# Design review: a minibinder for the Halorubellus DUF371 domain-containing protein

The target was the DUF371 domain-containing protein from Halorubellus.

Target sequence: MTDDATSTHREVVHATGHEHVTAEHASTFEVTTDDWLTPAGDCILAVDADRSPADFSDSFRDAVQDAAATVTMTLEVADLTATFEGRGHPDLALTDDRSMVGRTSTHVDDRTIMLDADGAAESVDREVVDALADGADVRVVLEVTQ

Starting binder sequence: QKKKKKEEKEKRKRFVIRLYLIWEMIKKLMVNLLKEKGFSEEEAKKLVEEVSFTDFVDFFEKNNKNVYEINPEILYLVLKKYVKYIVQ

All structures and binding effects described here were computed, and none was measured in an experiment.

## E50M and T54S

The first variant changed Glu50 in the binder's second helix, which made a backbone hydrogen bond to target Ser27, and Thr54 in its third helix, which hydrogen-bonded to target Glu30 and Arg111 and rested against Glu30 and Ile44. In a word, the prediction for the pair was better, and this variant became the parent sequence, the base for further edits.

Met50 kept the backbone bond and also leaned on Ser27, while Ser54 kept its hydrogen bonds without threonine's packing. Either the added contact or a roomier fit for the hydroxyl could have helped, but the edits were not tested apart.

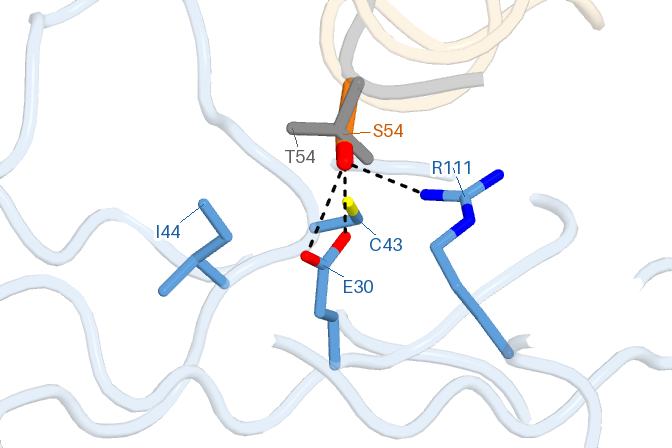
T54S, with the old side chain in gray, the new one in orange, and target Glu30, Cys43, Ile44 and Arg111 in blue. Here and below, any dashes link polar atoms that lie close in one sampled model; the text goes by what most predictions agree on, which may be fewer bonds.

## K13F and E49W

Lys13, in the binder's first helix, lay against target Trp36, and Glu49, in the second, only grazed target His25. Making both aromatic was expected to lower affinity, so the parent sequence was kept.

Phe13 still met Trp36, and Trp49 settled against target Ala26. Elsewhere, binder Lys9 gained a salt bridge to target Asp35, and binder Ser52 touched target Cys43. These added contacts did not explain the decline, and neither edit could be singled out.

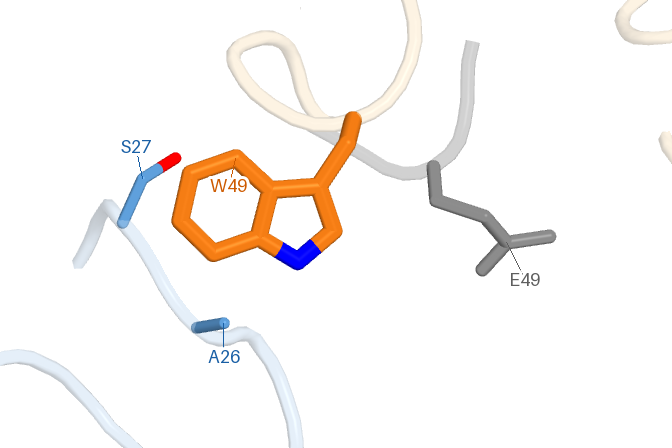
E49W, shown with target Ala26 and Ser27.

## D58S

Asp58, in the binder's third helix, formed a salt bridge with target Arg111 but also sat near the negative charges of target Asp96 and Asp109. The D58S variant's predicted binding paralleled that of the parent sequence, and the edit was not adopted.

Ser58 remained against Arg111. Removing the charge probably gave up attraction and relieved repulsion in similar measure.

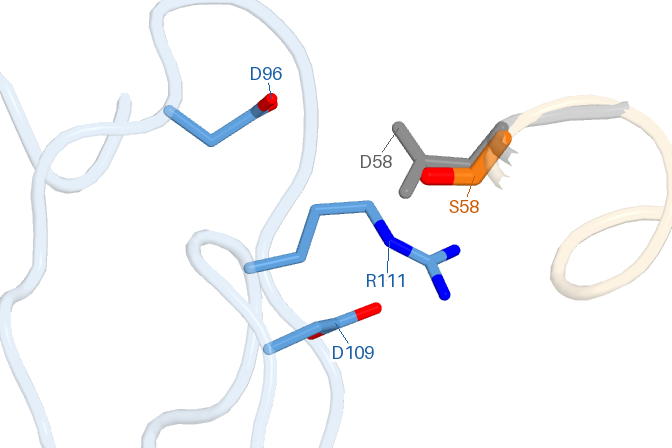
D58S, shown with target Asp96, Asp109 and Arg111.

## Y20W

Tyr20, in the binder's first helix, lay across target loop residues Thr38, Pro39 and Ala40. Judging by the prediction, Y20W probably made no real difference to binding, and tyrosine stayed.

Trp20 covered the same residues. The larger ring found no new partner, which suggested that this stretch of loop had little more to offer a bulkier side chain.

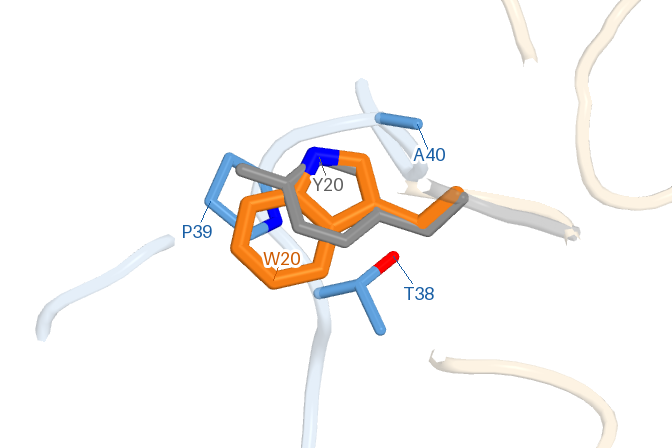
Y20W, shown with target Thr38, Pro39 and Ala40.

## S54Y

This edit put tyrosine in place of binder Ser54, which hydrogen-bonded to target Glu30 and Arg111. The computed verdict was far worse, and serine was retained.

Tyr54 lost those bonds and pressed against target Gly41 and Ile44 instead, while binder Ser52 picked up contact with target Cys43. Serine and threonine hold a hydroxyl close to the backbone, whereas tyrosine carries it beyond a rigid ring. That reach likely overshot the charged partners, and the new packing apparently could not compensate.

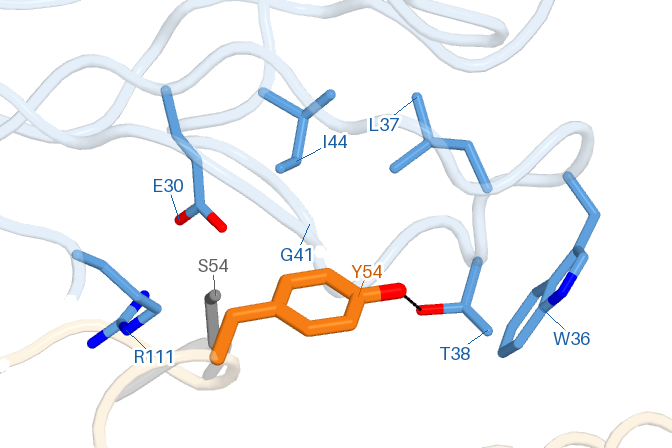
S54Y, shown with target residues including Glu30, Gly41, Ile44 and Arg111.

## S52N

Ser52, in the loop between the binder's second and third helices, rested on target His25 and made a backbone hydrogen bond to it. S52N was expected to reduce affinity and was set aside.

Asn52 still touched His25 and gained a hydrogen bond to target Thr28, but its backbone bond disappeared. Binder Val51 also lost its bond to His25, and binder Met50 left target Ser27 to bond with His25 instead. The larger side chain seemed to have shifted the whole segment, costing more than the new bonds returned.

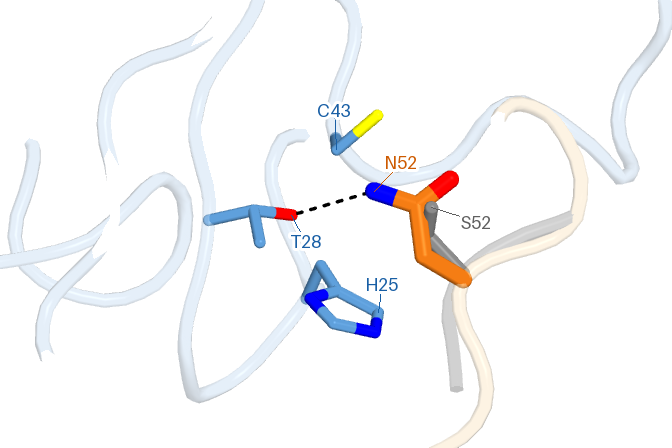
S52N, shown with target His25, Thr28 and Cys43.

## V16L

Val16, in the binder's first helix, sat against target Trp36. In modelled binding, the V16L variant underperformed the parent sequence, so valine remained.

Leu16 touched the same tryptophan, leaving no clear explanation in the contacts. One possibility was that compact valine already filled the space beside the indole ring and the longer leucine fitted less comfortably.

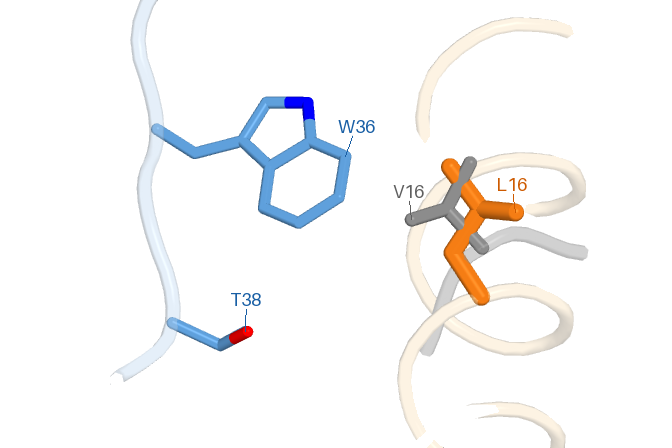
V16L, shown with target Trp36 and Thr38.

## K13R and D55P

This variant altered binder Lys13, which contacted target Trp36, and Asp55 in the binder's third helix, which formed salt bridges with target Arg103 and Arg111. Together, the edits were predicted to impair binding severely, and both were dropped.

The binder could not be placed reliably on the target, so no new contacts could be read. Proline lacks aspartate's charge and can distort a helix, which offered a plausible explanation, though a contribution from Arg13 could not be excluded.

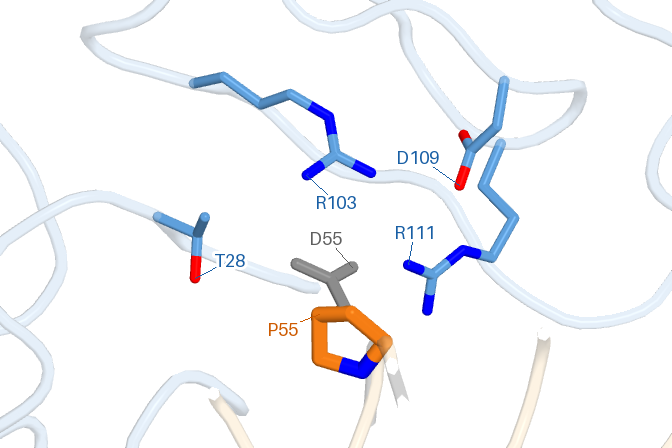
D55P, shown with target Thr28, Arg103, Asp109 and Arg111.

## R12T

Arg12, in the binder's first helix, made a salt bridge with target Asp34 and lay alongside target Arg98 despite their shared positive charge. Summed up in a word, the prediction for R12T was worse, and arginine was kept.

Thr12 only brushed target Trp36 and Arg98, although binder Ser52 gained contact with target Cys43. The salt bridge and packing of the long arginine were probably worth more than any relief from repulsion.

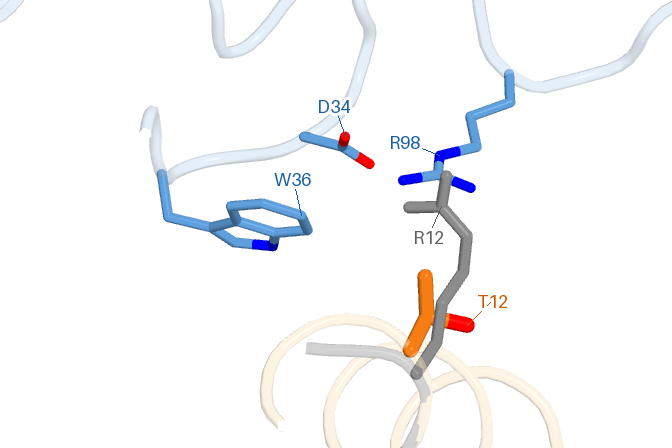
R12T, shown with target Asp34, Trp36 and Arg98.

## I17Y

Ile17, in the binder's first helix, made only glancing contact with target Thr38. I17Y was expected to raise affinity, and it joined E50M and T54S in the parent sequence.

Tyr17 rested fully against Thr38. Its ring likely spanned a gap that isoleucine could not, extending the surface that this helix laid against the target loop.

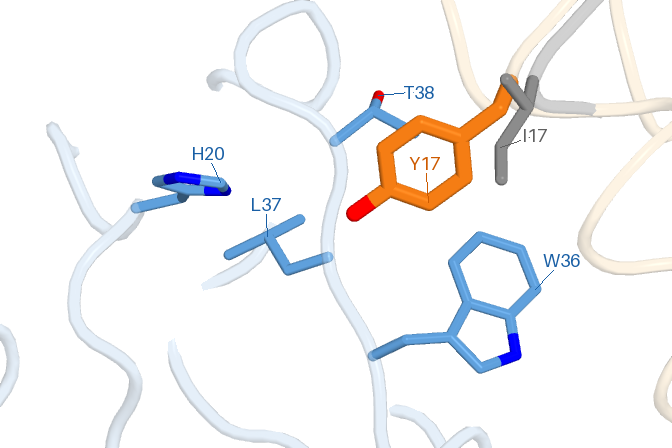
I17Y, shown with target His20, Trp36, Leu37 and Thr38.

## V51T

Binder loop residue Val51 met target His25 through a backbone hydrogen bond. The V51T variant's computed binding roughly matched that of the parent sequence, which went forward unchanged.

Thr51 preserved the bond, and binder Glu49 gained a backbone bond to target Ser27 without evident benefit. Threonine is close to valine in shape, and a main-chain interaction probably depended little on the side chain's polarity.

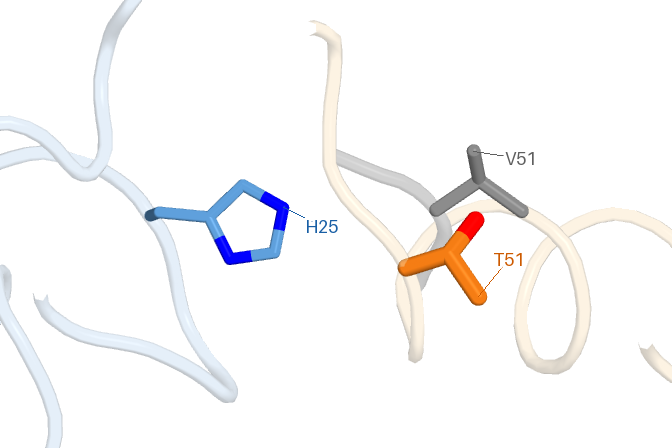
V51T, shown with target His25.

## Y20S and E61S

Serine replaced both binder Tyr20, which covered target Thr38, Pro39 and Ala40, and Glu61 in the binder's third helix, which formed a salt bridge with target Arg98. As modelled, the pair probably had little effect on binding, and neither edit was carried forward.

Ser20 reached only Thr38, and Ser61 had no consistent partner. The lost interactions may have contributed little, as is common for exposed salt bridges, although opposing effects of the two edits remained possible.

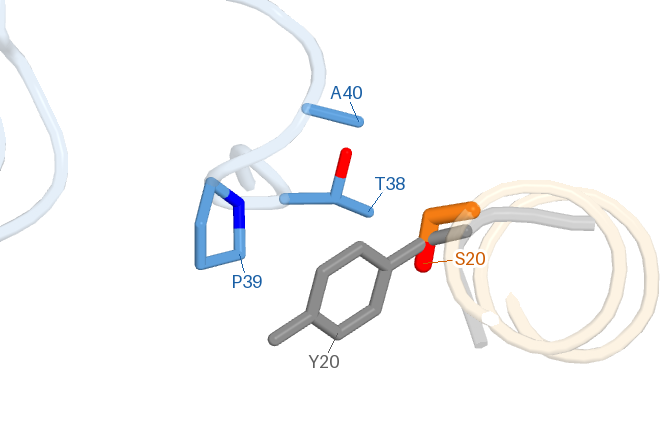
Y20S, shown with target Thr38, Pro39 and Ala40.

## R12H and Y17F

These edits changed binder Arg12, which paired with target Asp34 and lay against Arg98, and binder Tyr17, which rested on target Thr38. The predicted result, in short, was worse, and the parent sequence stood.

His12 touched target Trp36 and hydrogen-bonded to Arg98 but made no bridge to Asp34. Phe17 contacted both Trp36 and Thr38, and binder Met50 lost its backbone bond to target Ser27. The missing salt bridge echoed R12T, but removal of the tyrosine hydroxyl might also have mattered.

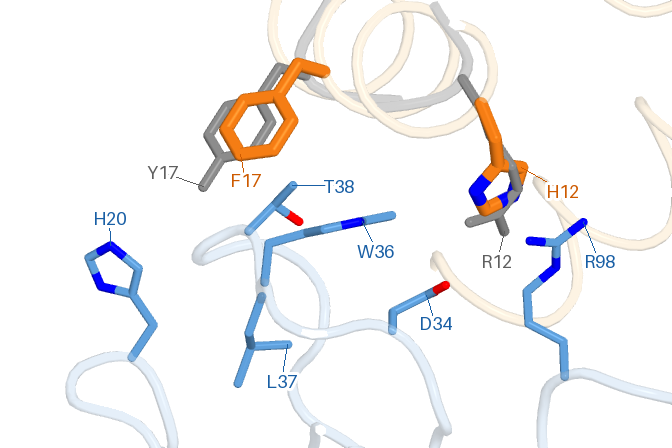
R12H and Y17F, shown with target residues including Asp34, Trp36, Thr38 and Arg98.

## W23V and M50S

Trp23, in the binder's first helix, touched target Ala40, while binder Met50 leaned on target Ser27 and made a backbone hydrogen bond to it. Shrinking both was expected to leave affinity about intact, and the variant was not taken up.

Val23 had no lasting contact with the target, and Ser50 kept only the backbone bond. Neither large side chain therefore appeared essential, at least when they were replaced together.

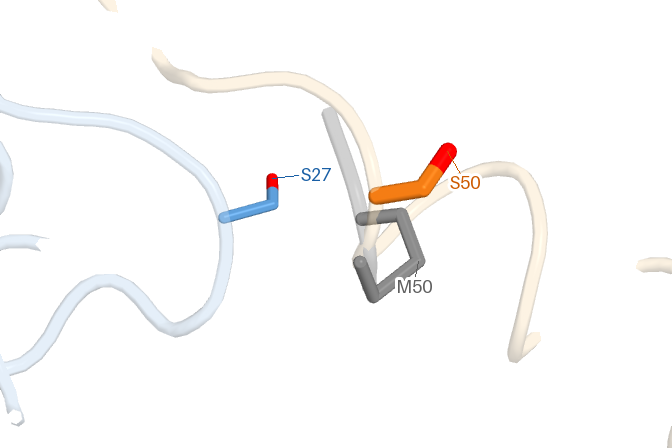
M50S, shown with target Ser27.

## F60Y

Phe60, in the binder's third helix, had no regular contact with the target. The F60Y variant's predicted binding was on a par with that of the parent sequence, so phenylalanine stayed.

Tyr60 likewise found no steady partner, and its added hydroxyl presumably lay too far from the target to matter.

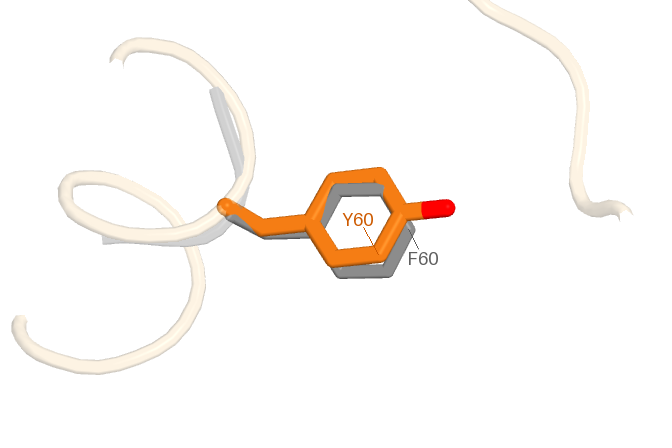
F60Y, with no target residue near enough to be shown.

## Y20M and D55V

Binder Tyr20 lay over target Thr38, Pro39 and Ala40, and binder Asp55 paired with target Arg103 and Arg111. Changing them to methionine and valine was predicted to weaken binding greatly, and the parent sequence was retained.

Met20 kept the loop contacts, but Val55 scarcely reached the arginines, and binder Trp23 lost touch with Ala40. Given the earlier tolerance at position 20, leaving the arginines without this acidic partner was a plausible cause, though no variant changed Asp55 alone.

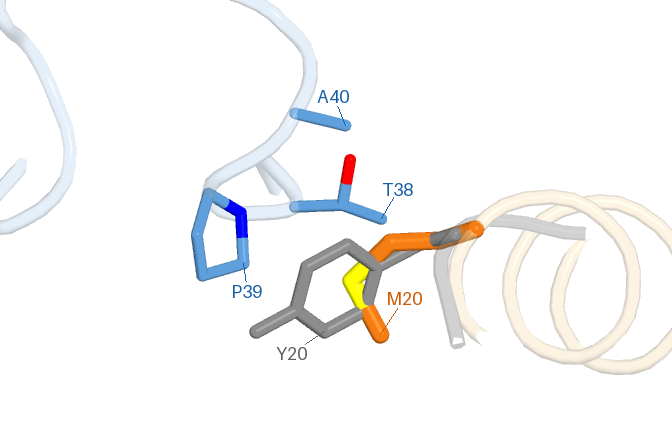
Y20M, shown with target Thr38, Pro39 and Ala40.

## E50M, T54S and I17Y together

The best design overall carried E50M, T54S and I17Y. It was predicted to bind better than the starting binder, and its interface was modelled with confidence.

Final binder sequence: QKKKKKEEKEKRKRFVYRLYLIWEMIKKLMVNLLKEKGFSEEEAKKLVEMVSFSDFVDFFEKNNKNVYEINPEILYLVLKKYVKYIVQ

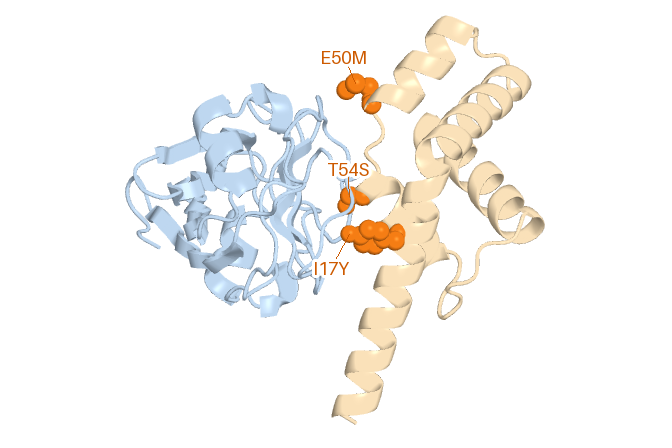
The whole final complex, with the target in pale blue, the binder in pale orange, and the side chains changed by I17Y, E50M and T54S as orange spheres.

## What the predictions favored

At the target's charged patch of Glu30, Arg103 and Arg111, the predictions favored a small hydroxyl-bearing residue at binder position 54 and aspartate at 55. Every steep decline involved either a bulky ring at 54 or, alongside another edit, loss of the acid at 55.

Along the target loop from Asp34 to Ala40, they favored arginine at binder position 12 to reach Asp34, valine over leucine at 16 beside Trp36, and tyrosine over isoleucine at 17 against Thr38. Near target His25 and Ser27, binder residues 50 to 52 seemed to work mainly through backbone hydrogen bonds, with a small serine preferred at 52. Binder positions 20, 23, 50, 51, 58, 60 and 61 accepted substitutions with little predicted change, some only as tested in pairs, and looked like the freest places to vary.

The changes to avoid, by these predictions, were enlarging binder positions 16, 52 or 54, making 13 and 49 aromatic together, and giving up the salt bridges at 12 and 55.